Side-chain replacements in a nanobody against a Bacteroides SH3 domain-containing protein

The target, an SH3 domain-containing protein from Bacteroides: MKLIIYNIENSKATRSGERLCRVNRQTGVFTFSGEMAKCLELKAGDHIIVANDQEDKKGWYICKTNNEGGFIVTGKEKMLLIRNSFVAGLLLNSLKIEKSASFLVAKEPVEIEGDKYYQLLTTKPINVDASKVFKKKK

The starting nanobody, numbered sequentially along the chain: QVQLVESGGGLVQPRGSLRLSCAASGFVDSILEVSWYRQAPGKEREMVSTILSGDDTTNYSDSVKGRFTISRDNAKNTVYLHMNSLKPEDTAVYYCNADTFFGDPWGQGTQVTVSS

Every structure here, and every gain, loss or tie, is a computational estimate rather than a measurement.

Round 1 scored D29R with D99R. Predicted verdict: loss. Binder D29 in CDR1 had formed a salt bridge with target K78, and D99 in CDR3 another with target R22. Reversing both charges removed both bridges, and the nanobody shifted pose, with R29 making no lasting contact and R99 hydrogen bonding to target T31 and the M79 backbone. Arginines probably suited this basic surface poorly.

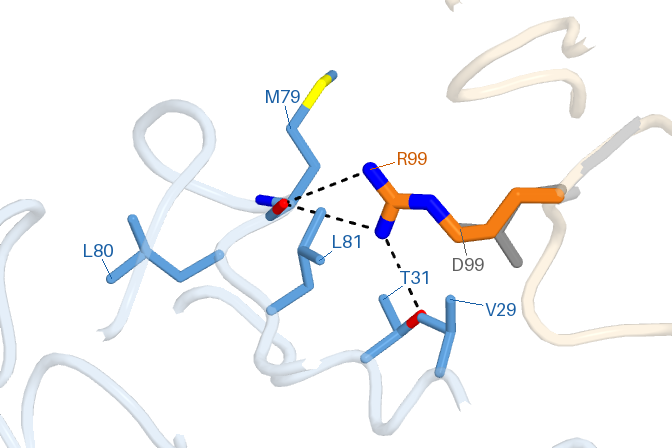
D99R near target T31 and M79, with the old binder overlaid on the new pose (old side chain gray, new orange, target residues blue). Dashes in these pictures mark polar contacts in a single prediction; some don't hold up in repeat predictions, and the text doesn't count them.

Where G54R and T100L were made in round 2, predicted affinity fell sharply. Binder G54 (CDR2) and T100 (CDR3) had used their backbones to hydrogen bond to target K76 and N127, respectively. The variant could not be placed reliably, so contacts offered no explanation.

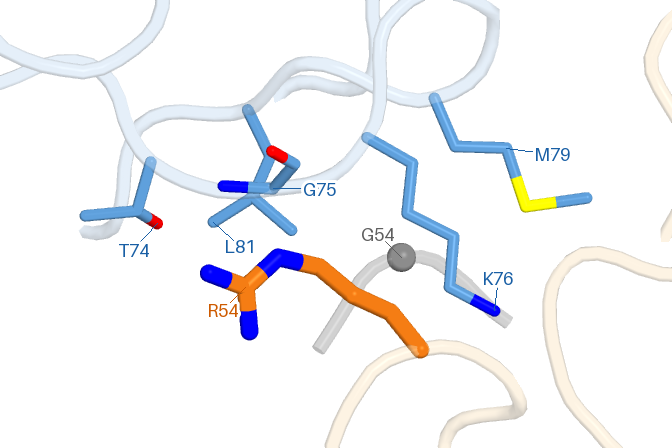
G54R beside target G75, K76 and M79.

Round 3 tried S30E and D55A on the target: predicted impairment. Binder E30 in CDR1 gained a salt bridge to target R15, where serine had made no stable contact. In CDR2, however, A55 gave up the aspartate's bridge to target R83 and only grazed L81. The new ion pair apparently could not replace the old one.

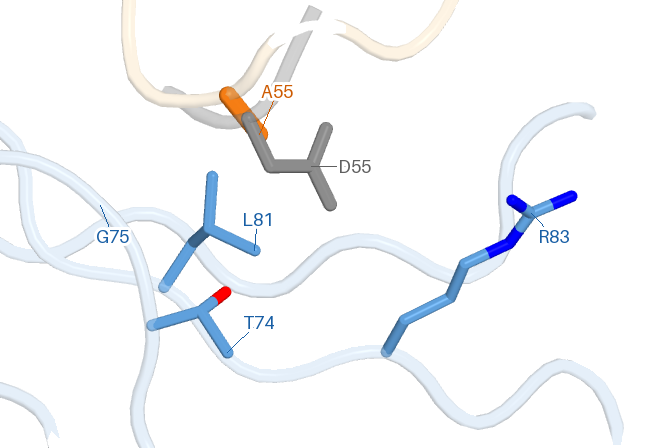
D55A near target L81 and R83.

Round 4 scored I31F with L52F. Predicted verdict: loss. Binder position 31 still only brushed target M79, while F52 in CDR2 lay against target V29 and L81, making more contact than leucine had. Binder D29 lost target K78 and binder F101 lost M79, so the added bulk may have disturbed neighboring loops.

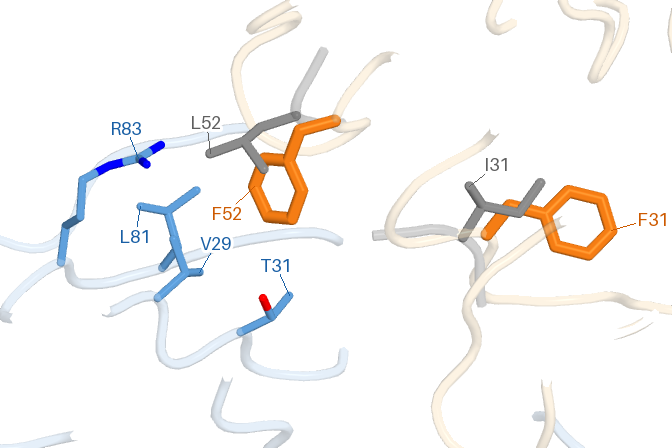
L52F and I31F with target V29, T31 and L81.

With T57A and F102P in round 5, modelled affinity dropped steeply. Binder A57 in CDR2 lacked the hydroxyl that had hydrogen bonded to target R83, and P102 in CDR3 lost the phenylalanine's hydrophobic contact with target L20. Proline also restricts the backbone, so either replacement could have been responsible.

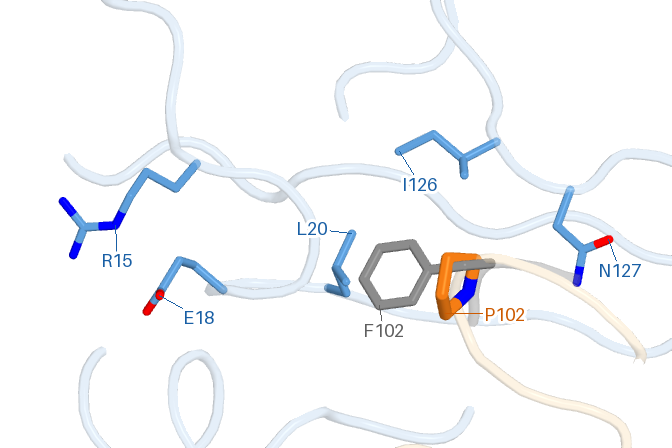
F102P near target L20, I126 and N127.

Round 6 put D55N and D99N on the target: a large predicted impairment. Both replacements kept the shape but removed the charge. Binder N99 still hydrogen bonded to target R22, but N55 hardly reached target R83, and binder T57 lost its bond there too. With both salt bridges gone, the result suggested that these arginines needed charged partners.

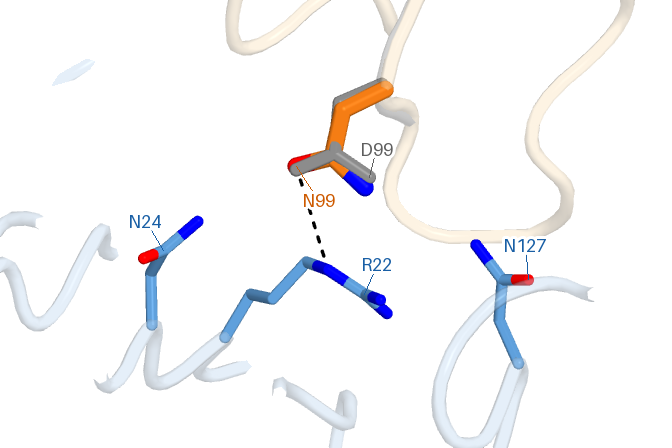
D99N with target R22, N24 and N127.

Round 7 scored L52T with F101Y. Predicted verdict: neutral, so the starting design remained the incumbent. Binder position 52 stayed marginal. F101 in CDR3 had nestled among target L20, C21, R22, T31, S33 and M79. Tyrosine kept most of that and the backbone bond to target S102, and added a hydrogen bond to the target S33 backbone. The site appeared to accept either ring.

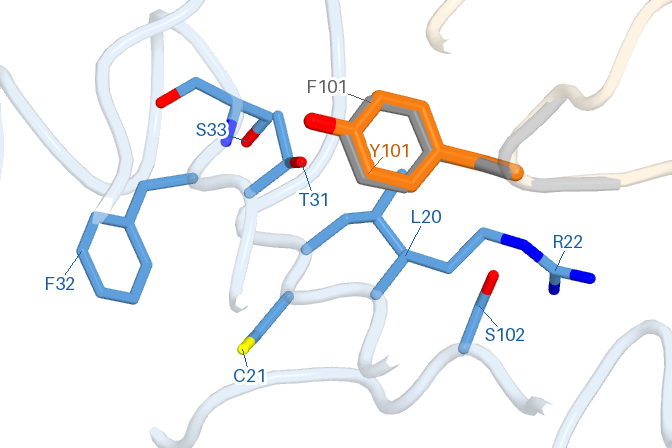
F101Y among target L20, C21, R22 and S33.

Where G54D and G103A were made in round 8, predicted affinity fell a long way. Binder D54 rested against target L81 and lost glycine's backbone bond to K76, while position 103 in CDR3 just skimmed target N127, as before. A carboxylate against leucine seemed the likelier problem.

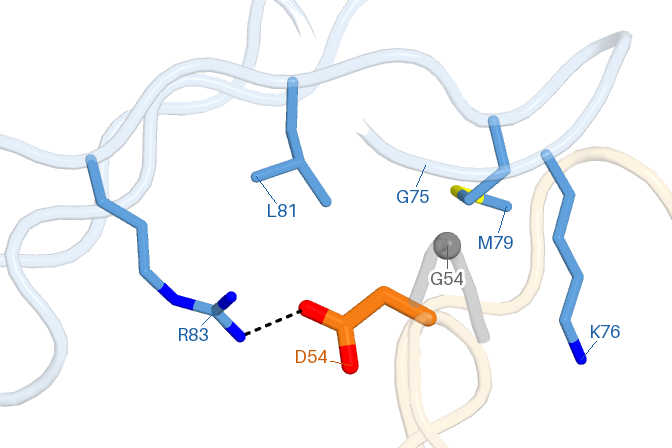
G54D near target K76 and L81.

Round 9 tried D56F and G103A on the target: a predicted wash. Binder F56 in CDR2 abandoned the aspartate's salt bridge to target K76, and A103 again only skimmed N127. Binder D29's bridge to target K78 also vanished, so these lysine pairings looked dispensable. The tie also pointed to G54D as the cause of round 8's loss.

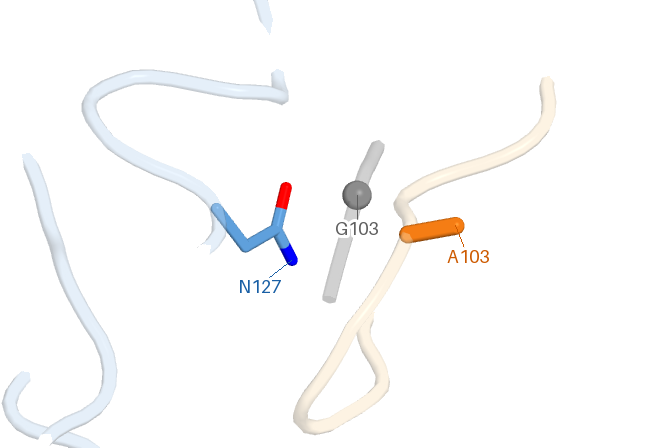
G103A beside target N127.

Round 10 scored D56K with F101V. Predicted verdict: heavy loss. No reliable pose emerged, so any explanation rested on the old contacts. Binder K56 would have brought like charge toward target K76, and valine was probably too small for the site that F101 had filled.

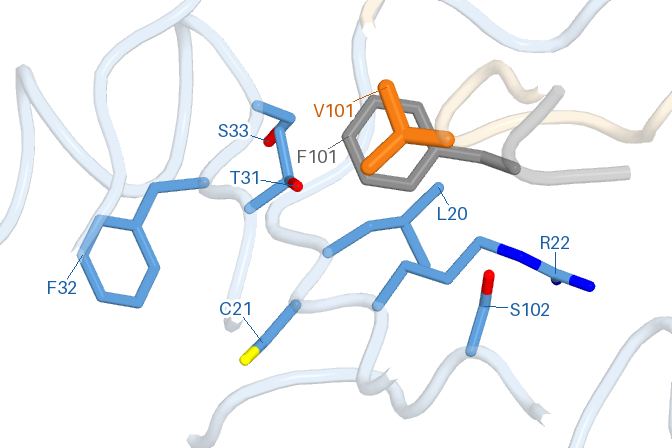
F101V with target L20, R22 and T31.

With L52I and F102Y in round 11, predicted affinity climbed, and this design became the incumbent. Binder I52 settled against target T27, where leucine had only brushed V29 and R83. Y102 kept target L20, added I126 and hydrogen bonded to E18, suiting a hydrophobic patch with an acidic edge. Binder E33, S53 and T57 also gained contacts with target N24, M79 and R83, respectively. The credit could not be split between the replacements.

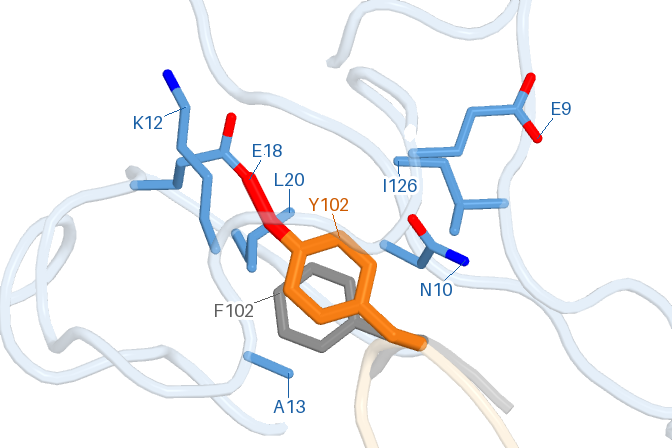
F102Y with target E18, L20 and I126.

Round 12 put L32M and Y102W on the target: a large predicted impairment. Binder M32 in CDR1 kept leucine's partners, target R22, T31 and M79. W102 stayed on target L20 and I126 but lost the hydrogen bond to E18, and binder E33, S53 and T100 each lost a contact. The larger ring may have unsettled the fit, although methionine could not be excluded.

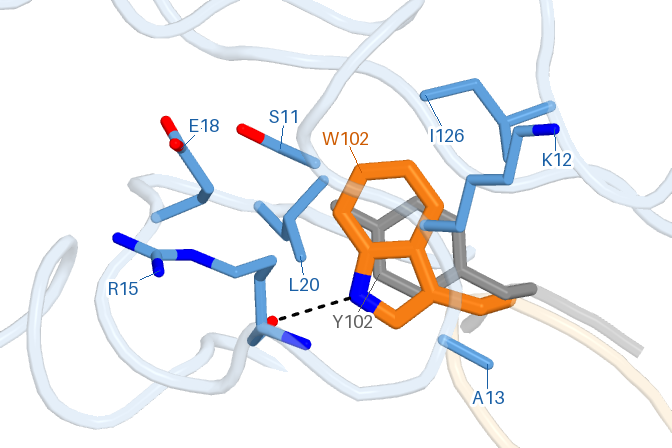
Y102W with target E18, L20 and I126.

Round 13 scored V34T with D104N. Predicted verdict: neutral, and neither was kept. Binder position 34 made no lasting target contact either way. N104 in CDR3 stayed against target A130 and added a hydrogen bond to N127, with no evident net benefit.

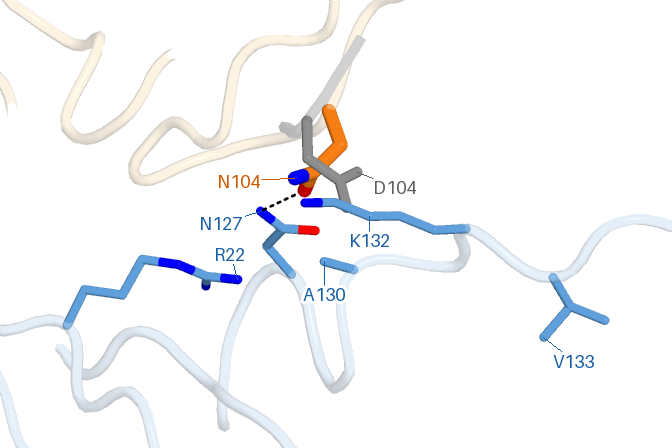
D104N near target N127 and A130.

Where G54A and D104E were made in round 14, modelled affinity slipped. Binder E104 kept target A130 and reached K132. A54 leaned on target M79 and L81 but lost the backbone bond to K76, and the contacts that binder E33, S53 and T57 had gained in round 11 disappeared. Even a methyl group may have crowded this part of CDR2.

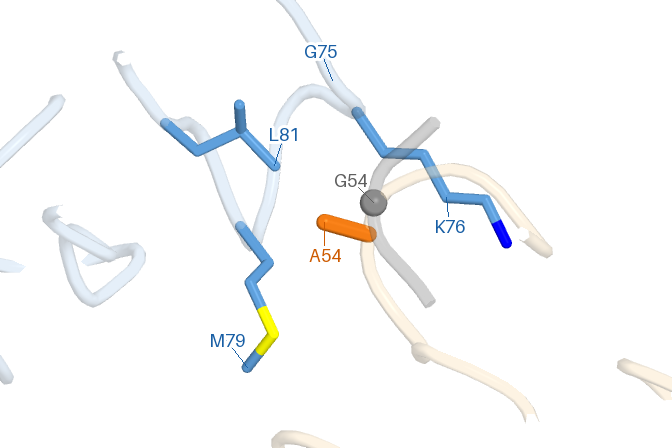
G54A near target K76, M79 and L81.

Round 15 tried S53F and Y102L on the target: a predicted wash, leaving the incumbent in place. Binder F53 held target M79 more loosely than serine had, and L102 lost the bond to target E18 and only grazed L20 and I126. Binder F101 picked up target F32, but the contacts did not really explain the tie. Tyrosine's hydrogen bond was apparently not essential.

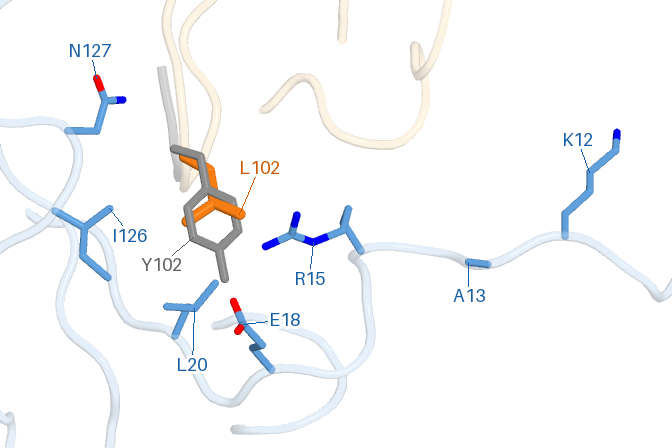
Y102L near target E18, L20 and I126.

Round 16 scored E33L with G54R. Predicted verdict: heavy loss. Binder L33 in CDR1 could not keep glutamate's hydrogen bond to target N24. R54 lost the backbone bond to target K76 and lay against M79, which binder S53 no longer held. This echoed round 2, again casting suspicion on a side chain at 54.

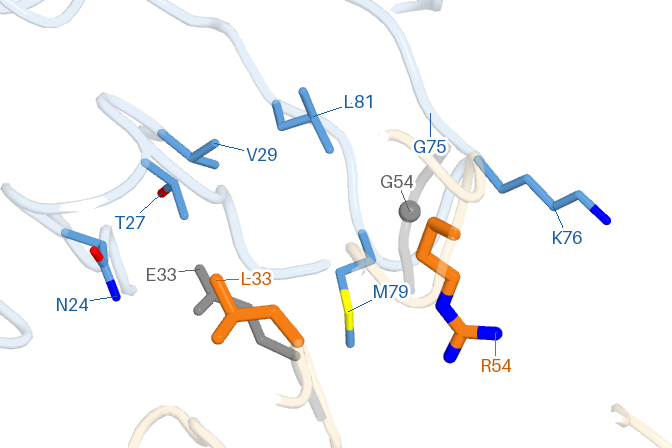
G54R and E33L with target N24, K76 and M79.

With G103E and D104N in round 17, predicted affinity rose, and both joined the incumbent. Binder E103 kept glycine's backbone bond to target N127, while N104 stayed on A130 and added its own bond to N127. Since D104N had tied in round 13, G103E or the combination probably mattered. The contacts did not show why, though replacing glycine may have steadied CDR3.

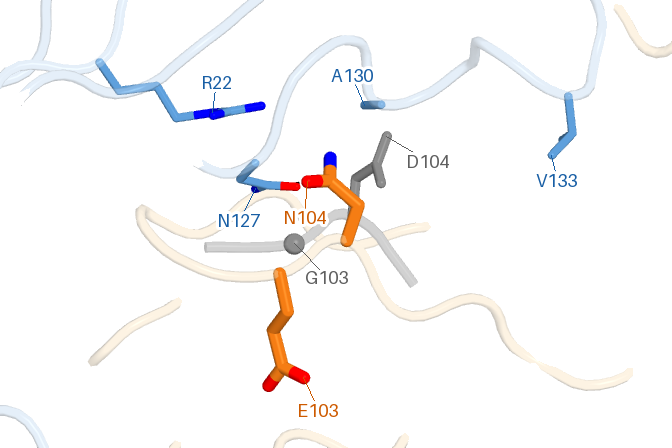
D104N and G103E near target N127 and A130.

Round 18 put G54V and N104Y on the target: a large predicted impairment. Binder G54 had by then only lightly touched the target. Valine pressed against target G75, K76 and L81, while binder S53 and T57 lost their packing on target M79 and R83. Y104 added contact with target S131 but gave up the bond to N127. Crowding of CDR2 again seemed plausible.

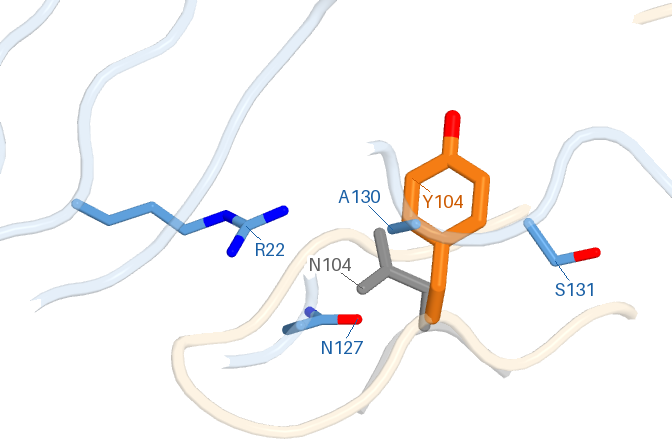
N104Y near target N127, A130 and S131.

The best design was the round 17 incumbent, carrying L52I, F102Y, G103E and D104N. It was predicted to bind far better than the start, with a confidently modelled interface.

Its sequence: QVQLVESGGGLVQPRGSLRLSCAASGFVDSILEVSWYRQAPGKEREMVSTIISGDDTTNYSDSVKGRFTISRDNAKNTVYLHMNSLKPEDTAVYYCNADTFYENPWGQGTQVTVSS

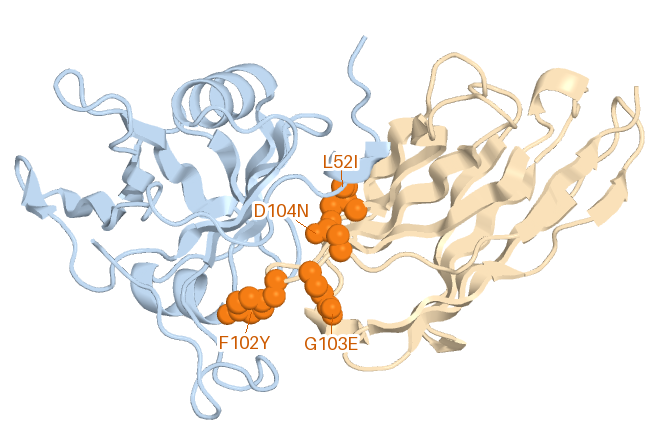
The final complex, with the target pale blue, the binder pale orange and the changed side chains as orange spheres.

Overall, the predictions favored binder aspartates at 55 and 99 to pair with target R83 and R22, supported by binder T57 on R83 and E33 on N24. They favored an aromatic ring at binder 101, between target L20, R22 and T31, and tyrosine at 102 over L20 and I126, although leucine was tolerated in one pairing. Binder I52 against target T27, and E103 and N104 along target N127, came with the gains, while framework R45 and W106 rested on target F134.

The predictions argued against neutralizing or reversing those two aspartates, adding positive charge near the target's basic residues, shrinking binder 101, or placing proline or tryptophan at 102. Every design that replaced binder G54 also fared worse. All replacements were made in pairs, so these single-position preferences remained inferences, but keeping that glycine was the most consistently supported.